Designing a nanobody against Lactobacillus signal peptidase I

Target, signal peptidase I (possibly a single domain): MALFYLLFTFILSNDVVSGISMQPNFEDRDRVISVKHTEVKRNDIVILKAPHRALYIKRVIGMPGDRIKFKNDVLYINNQKTAEPYLTEGKRLYANGALYTSDFTLDKLQVTHGIAKVPQDSYFVMGDHRNVSRDSREIGYVSKDKIIGVVKLRYWPLQKITTY

Starting nanobody: QVQLVESGGGVVQAGGSLRLSCAASGSGFRIDFMAWYRQAPGNVRRLVAAIMDNGEPPNYEDSVRGRFTISRDNAENTVSLQMNSLKPEDTAIYYCNVNARRPGAPRTPASWGQGTQVTVSS

The two are predicted to dock like this:
Amino acid sequence: MALFYLLFTFILSNDVVSGISMQPNFEDRDRVISVKHTEVKRNDIVILKAPHRALYIKRVIGMPGDRIKFKNDVLYINNQKTAEPYLTEGKRLYANGALYTSDFTLDKLQVTHGIAKVPQDSYFVMGDHRNVSRDSREIGYVSKDKIIGVVKLRYWPLQKITTY
Amino acid sequence: QVQLVESGGGVVQAGGSLRLSCAASGSGFRIDFMAWYRQAPGNVRRLVAAIMDNGEPPNYEDSVRGRFTISRDNAENTVSLQMNSLKPEDTAIYYCNVNARRPGAPRTPASWGQGTQVTVSS
């Protein structure tokens, strides 16, 4: 009991997914376990503090120092085409032939104030449900201190148990 | 599939306004989100605005932010797009897009309306 309490107080976080921004990969009311205070890597799924006391679940697309461009549903990181296999089902379901991620470069977003590289100690995050997600395209770069944890396990619903 | 009826398109002078409406019909489904896309000649269909069923703020393409307002009426399963301060660049076919699910069933691709022409003359 005490060891389990200390684990979930200091190392792990138990979170309930809220919203549709990570559909179809995560559904509203999915239950996840996150690891706190761990290295964040590209494509990690993170729980983060957002403006107005909201909590978001998003995917890390931009790491510190990255330049990012989207053009015609193609992601370029540091001018290199980068695959997004986690979007395949969402494109089929939600875009069905239309553009799924709007075109942008980091410096052209109003919320980045012309800063073309992800700042040190910050990330650029996006939801997998690209056409509905409110994420770094609207709230800007996310400081490392806003990251609560990296999602490692979805344990509910039981038929959809998945590690990350 | 959900059946979609779009209305409200037409021809308007620059600076004018139009209101698009899209009603979703059918039974036994729940709508996850509703959206408007547009397609200008020679271009791909692109998102204009999307609104979710969960109270999160709507998503807007940057070029329409502040000029267009998306809204939904959950009782009527209707999505509307109020388009103000219209510019010739807004000329396109506008498509209603609805993602619906039936409880307990696998998700299926989003439904598209037939499209409604909006023409903004200078």

The site consisted mostly of target loops, with a helical stretch at Leu93 to Ala95. It offered nonpolar surface at Ile20, Ala98, Leu99 and Val132, acids at Glu27, Asp28 and Asp103, and a positive charge at Arg134. The nanobody met it with its framework and all three binding loops (CDRs).

Residues are numbered sequentially along each chain, not by an antibody scheme. All structures and binding outcomes here were predictions, with no measurements behind them. Each mutant was made from the template, the best nanobody up to that point.

1. Asn59 to Trp in CDR2 and Arg107 to Leu in CDR3 sent computed binding sharply down. Asn59 had hydrogen-bonded to the backbone of target Asn131, and Arg107 had formed a salt bridge with target Glu27. The mutant could not be placed reliably, so its contacts were unknown.

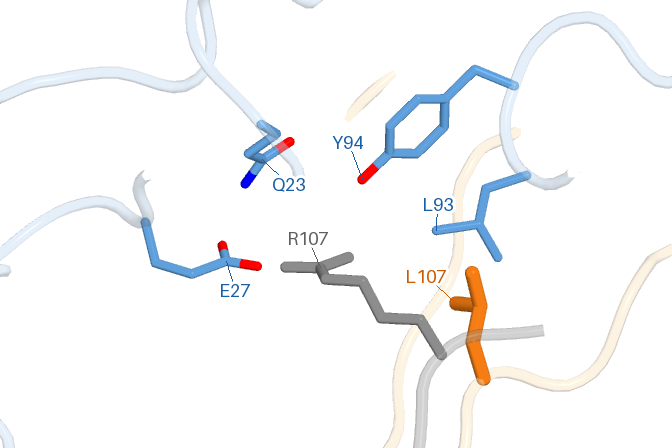
Arg107 to Leu, overlaid on the earlier pose, with the old side chain gray, the new one orange, and target Gln23, Glu27, Leu93 and Tyr94 blue. Here and below, any dashes link polar atoms that lie close in one sampled model; some don't hold up in repeat predictions, and the text doesn't count them.

2. Phe33 to Tyr in CDR1 and Thr108 to Val in CDR3 were predicted to improve binding, and both entered the template. The ring at 33 still lay against target Tyr94, His129 and Val132, and now reached Ile20 too. Residue 108 only grazed target Leu93 either way, so the added packing was a plausible, though unisolated, cause.

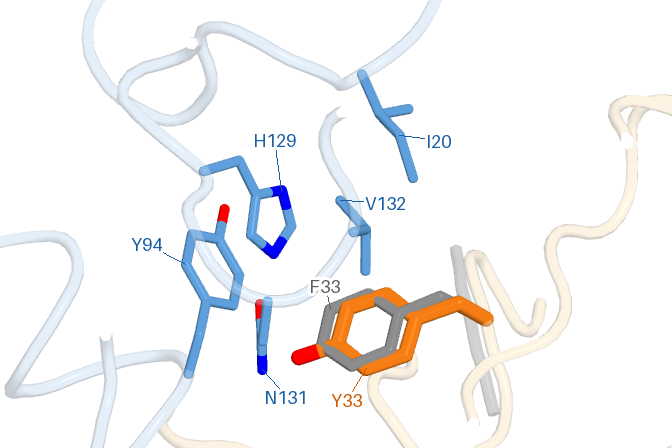
Phe33 to Tyr, among target Ile20, Tyr94, His129, Asn131 and Val132.

3. With Arg101 to Tyr and Arg107 to Ser, both in CDR3, the modelled interaction got stronger, and this mutant became the template. Tyr101 rested on target Ile20 and Asp28, where arginine had found no lasting partner. Ser107 traded the salt bridge for hydrogen bonds to target Glu27 and Tyr94 and contact with Gln23, suggesting that a small polar residue fitted closely there. The pose shifted, moving binder Tyr33 from target Ile20 and His129 to Asn131.

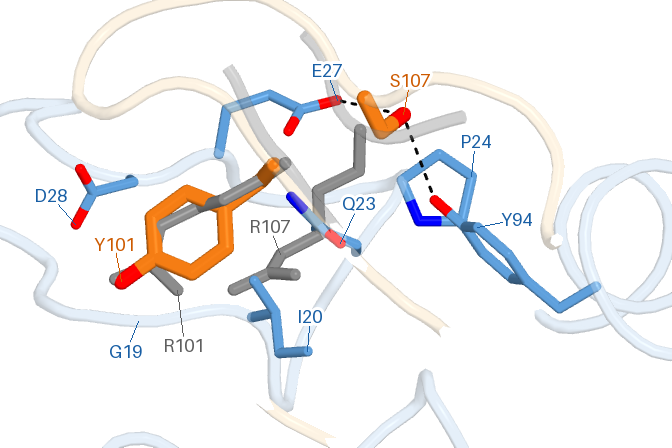
Arg107 to Ser and Arg101 to Tyr, with the old binder overlaid on the new pose, near target Ile20, Gln23, Glu27, Asp28 and Tyr94.

4. Ser107 to Arg and Pro109 to Val left computed binding about level, and the template stood. Arg107 regained its salt bridge to target Glu27 but approached the like-charged Lys160, while residue 109 left target Leu93. New backbone hydrogen bonds from binder Pro106 and Val108 to target Gln23 may have offset the losses.

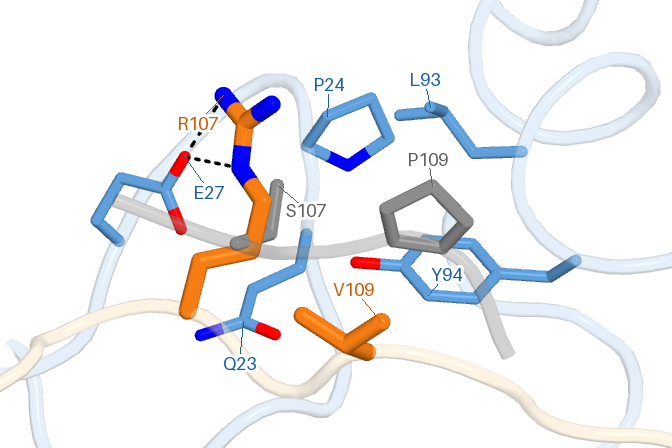
Ser107 to Arg and Pro109 to Val, beside target Gln23, Pro24, Glu27 and Leu93.

5. Pro103 to Tyr, Gly104 to Tyr and Pro106 to Ile gave a mutant inferior by the score. Ile106 leaned on target Glu27, but neither tyrosine found a stable contact, and Gly104's backbone hydrogen bond to target Asp28 disappeared. The glycine and prolines may have helped shape CDR3.

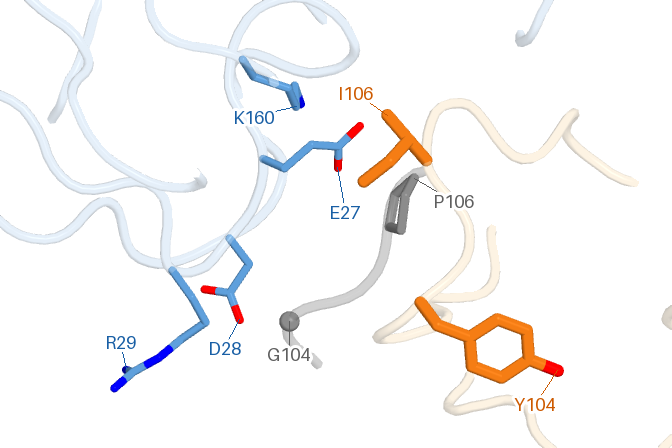
Pro106 to Ile and Gly104 to Tyr, near target Glu27, Asp28 and Arg29.

6. After Gly28 to Thr and Asp32 to Phe in CDR1, with Asn54 to Asp in CDR2, computed binding went up, and all were carried forward. Phe32 covered target Ile20 and Val132, a nonpolar patch where aspartate had reached only Ile20. Residue 54, previously unengaged, formed a salt bridge with target Arg134, while binder residue 28 stayed off the interface. Together the gains apparently outweighed losses that included binder Tyr33's hydrogen bond to target Asn131.

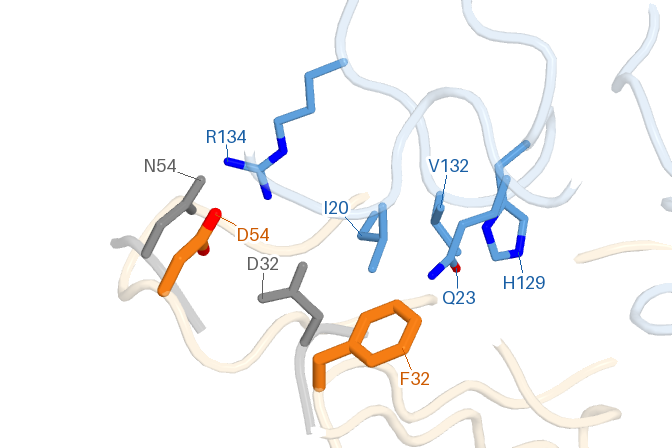
Asp32 to Phe and Asn54 to Asp, with target Ile20, Val132 and Arg134.

7. Phe32 to Asp, Tyr33 to Phe and Ser107 to Arg made the modelled interaction much weaker. Residue 32 lost target Val132, and Arg107 replaced serine's hydrogen bonds with a salt bridge to target Glu27. The pose shifted, Phe33 resumed its starting contacts, and binder Asp54 parted from target Arg134, so the effects spread beyond the mutated positions.

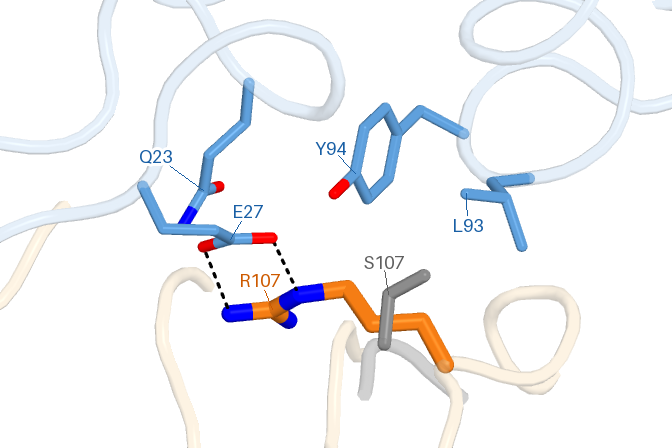
Ser107 to Arg, with the old binder overlaid on the new pose, near target Gln23, Glu27, Leu93 and Tyr94.

8. Tyr33 to Phe, Asp54 to Asn and Tyr101 to Arg were predicted to impair binding. Phe33 kept tyrosine's packing, but neutral Asn54 lost the salt bridge to target Arg134. Arg101 paired with target Asp28, apparently too little compensation, as binder Gly104 lost its hydrogen bond to that same acid.

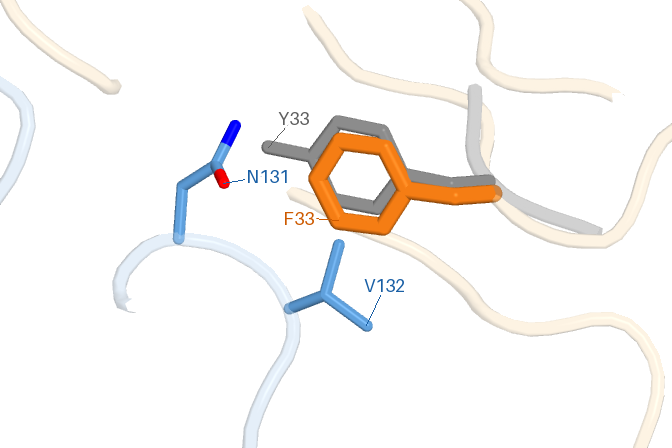
Tyr33 to Phe, beside target Asn131 and Val132.

9. Phe32 to Ile and Gly104 to Asp lowered computed binding. Isoleucine, though nonpolar, retained only target Ile20 and missed Val132. Asp104 lost the backbone hydrogen bond to target Asp28, perhaps because the acids repelled or the loop needed glycine's flexibility.

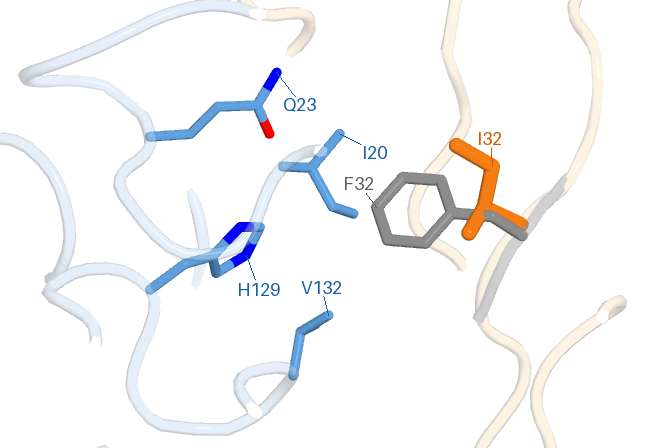
Phe32 to Ile, with target Ile20, Gln23, His129 and Val132.

10. The mutant carrying Tyr33 to Thr and Tyr101 to Phe was inferior by the score. The shorter Thr33 kept target Val132 but no longer reached Asn131. Phe101 sat on target Ile20 as tyrosine had, so the contacts pointed toward position 33, without excluding a role for the hydroxyl at 101.

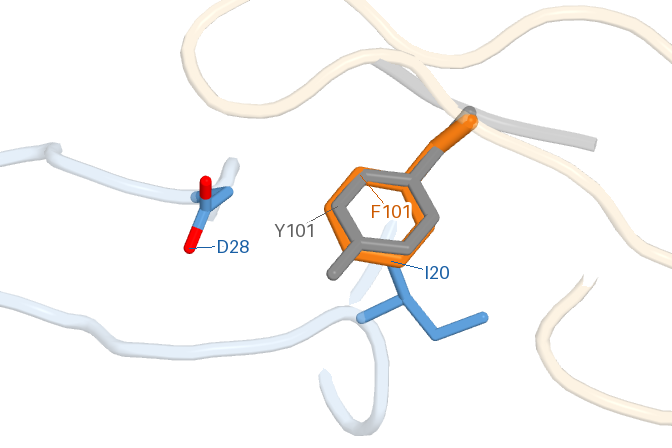
Tyr101 to Phe, next to target Ile20 and Asp28.

11. With Phe32 to Leu, Pro106 to Ile and Ser107 to Arg, the modelled interaction got weaker. Leu32 missed target Val132, and Arg107 abandoned target Glu27 and Tyr94 for a salt bridge with Glu89. Closer contact between Ile106 and target Glu27 seemingly did not make up the difference.

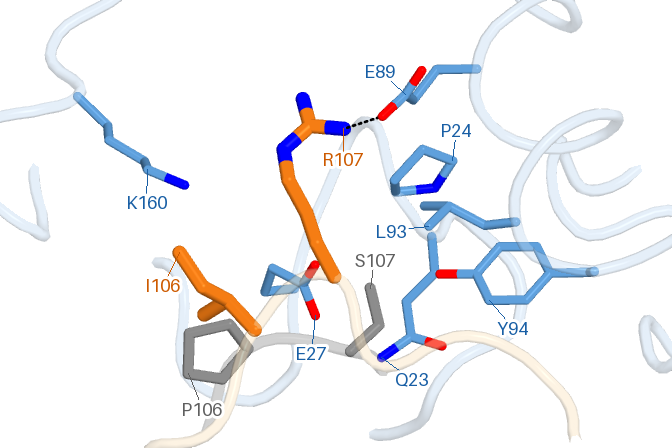
Ser107 to Arg and Pro106 to Ile, among target Pro24, Glu27, Glu89, Leu93 and Tyr94.

12. Tyr33 to His, Tyr101 to Arg and Ser107 to Arg were predicted to impair binding severely. His33 lost target Asn131, residue 101 moved from target Ile20 to Asp28, and Arg107 again turned to target Glu89. Hydrogen bonds from binder Asn99 to target His129 and binder Gly104 to target Asp28 also vanished, suggesting a broad disturbance of CDR3.

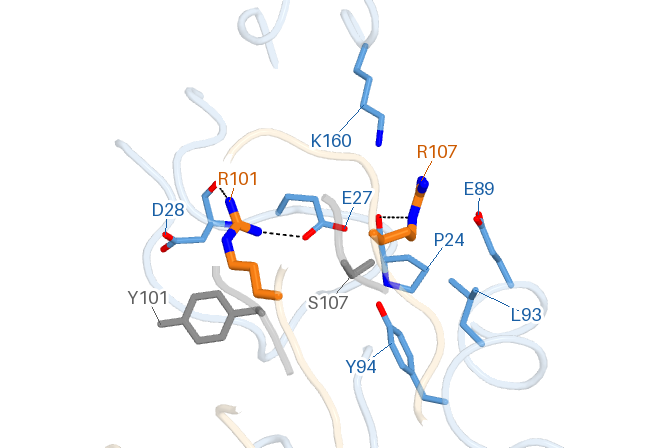
Ser107 to Arg and Tyr101 to Arg, near target Pro24, Glu27, Asp28 and Glu89.

13. Following Phe32 to His and Tyr101 to Lys, computed binding went down. The smaller, more polar ring at 32 missed target Val132, and Lys101 left target Ile20 to pair with Glu27. Binder Asp54 meanwhile lost target Arg134, so the new charge pairing came with a loss elsewhere.

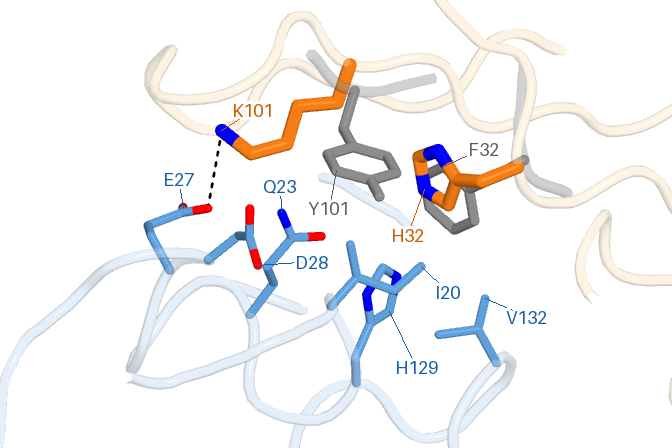
Phe32 to His and Tyr101 to Lys, with target Ile20, Gln23, Glu27 and Val132.

14. Asn97 to Leu and Pro106 to His, both in CDR3, weakened the modelled interaction. Their own contacts did not explain this: before and after, residue 97 merely brushed target Tyr94 and Asn131, and residue 106 target Glu27. The cause may have been indirect, since binder Asn99 lost its hydrogen bond to target His129 and binder Val44 left target Leu99.

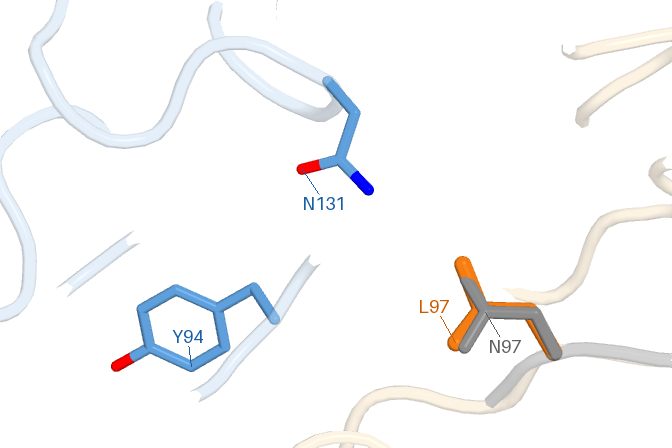
Asn97 to Leu, beside target Tyr94 and Asn131.

15. Phe32 to Arg, Pro103 to Arg and Ser107 to Arg proved inferior by the score. Arg32 gave up most of the nonpolar packing, Arg103 came near target Arg29, which probably repelled it, and Arg107 swapped target Glu27 for Glu89. Binder Asp54 also lost its salt bridge.

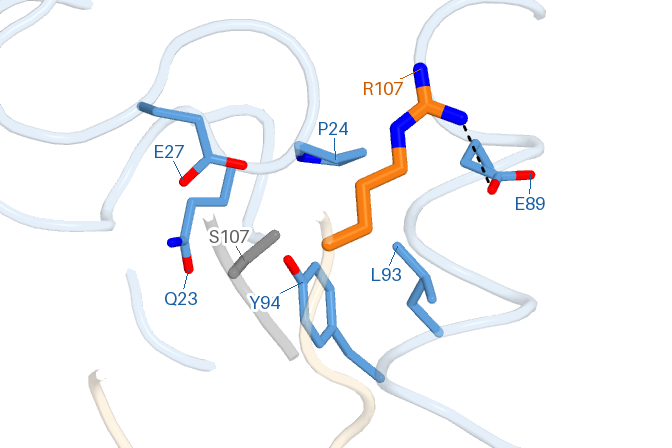
Ser107 to Arg, among target Pro24, Glu27, Glu89, Leu93 and Tyr94.

16. With Tyr33 to Pro, Asn99 to His and Gly104 to Asn, computed binding fell steeply. His99 kept the hydrogen bond to target His129 and added packing, but Pro33 lost target Asn131 and Val132, and Asn104 exchanged the bond to target Asp28 for contact with Arg29. Proline may have distorted CDR1, as neighbouring Phe32 also left target Val132.

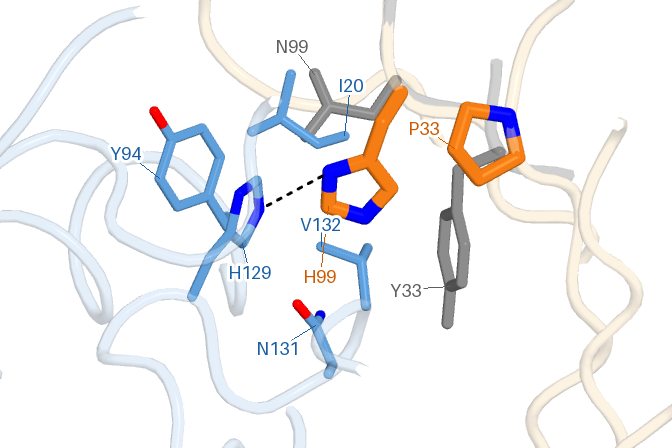
Asn99 to His and Tyr33 to Pro, with target Ile20, Tyr94, His129, Asn131 and Val132.

17. Asp54 to Asn, Asn99 to Ser and Ser107 to Glu produced a mutant far inferior by the score. Asn54 lost target Arg134, and Ser99 fell short of target His129. Glu107 forfeited serine's hydrogen bonds and put a negative charge beside target Glu27, a likely source of repulsion.

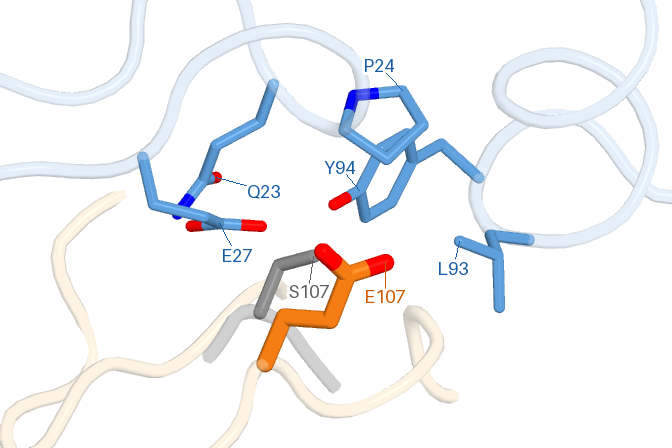
Ser107 to Glu, near target Gln23, Pro24, Glu27 and Tyr94.

The best design overall was mutant 6, far superior to the start by the score and with a confidently predicted interface. It carried Gly28 to Thr, Asp32 to Phe, Phe33 to Tyr, Asn54 to Asp, Arg101 to Tyr, Arg107 to Ser and Thr108 to Val.

Final nanobody: QVQLVESGGGVVQAGGSLRLSCAASGSTFRIFYMAWYRQAPGNVRRLVAAIMDDGEPPNYEDSVRGRFTISRDNAENTVSLQMNSLKPEDTAIYYCNVNAYRPGAPSVPASWGQGTQVTVSS

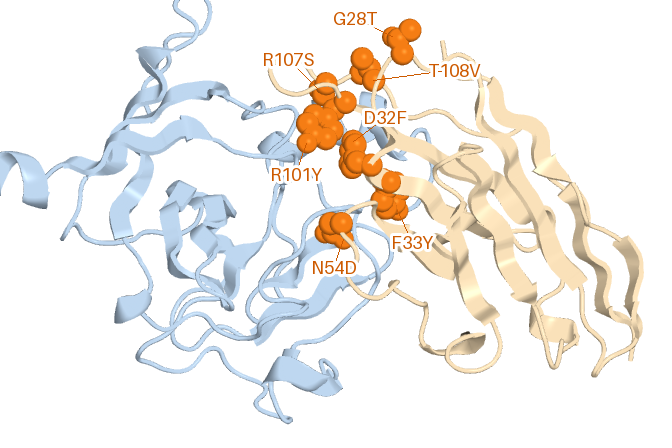
The whole final complex, with the target pale blue, the binder pale orange, and side chains that differ from the start as orange spheres.

Because mutations always came in groups, preferences at single positions remained inferences. The predictions favored aromatic binder residues around target Ile20, Asn131 and Val132: Phe32, Tyr33 and Tyr101. They also favored an acid at binder position 54 facing target Arg134, and compact hydrogen-bonding residues in CDR3: Asn99 for target His129, Gly104 for target Asp28, and Ser107 for target Glu27 and Tyr94. Binder Tyr37, Val44, Arg45, Arg46, Ala110 and Trp112 held the surface around target Leu93 to Asp103, although alternatives were never tried.

The predictions generally disfavored mutants with smaller or charged replacements for those aromatics, larger residues at binder position 104, or like charges beside target Glu27 or Arg29. Once Tyr101 and Ser107 were in the binder, no mutant with a positive side chain at either position raised computed binding, even when it made a salt bridge.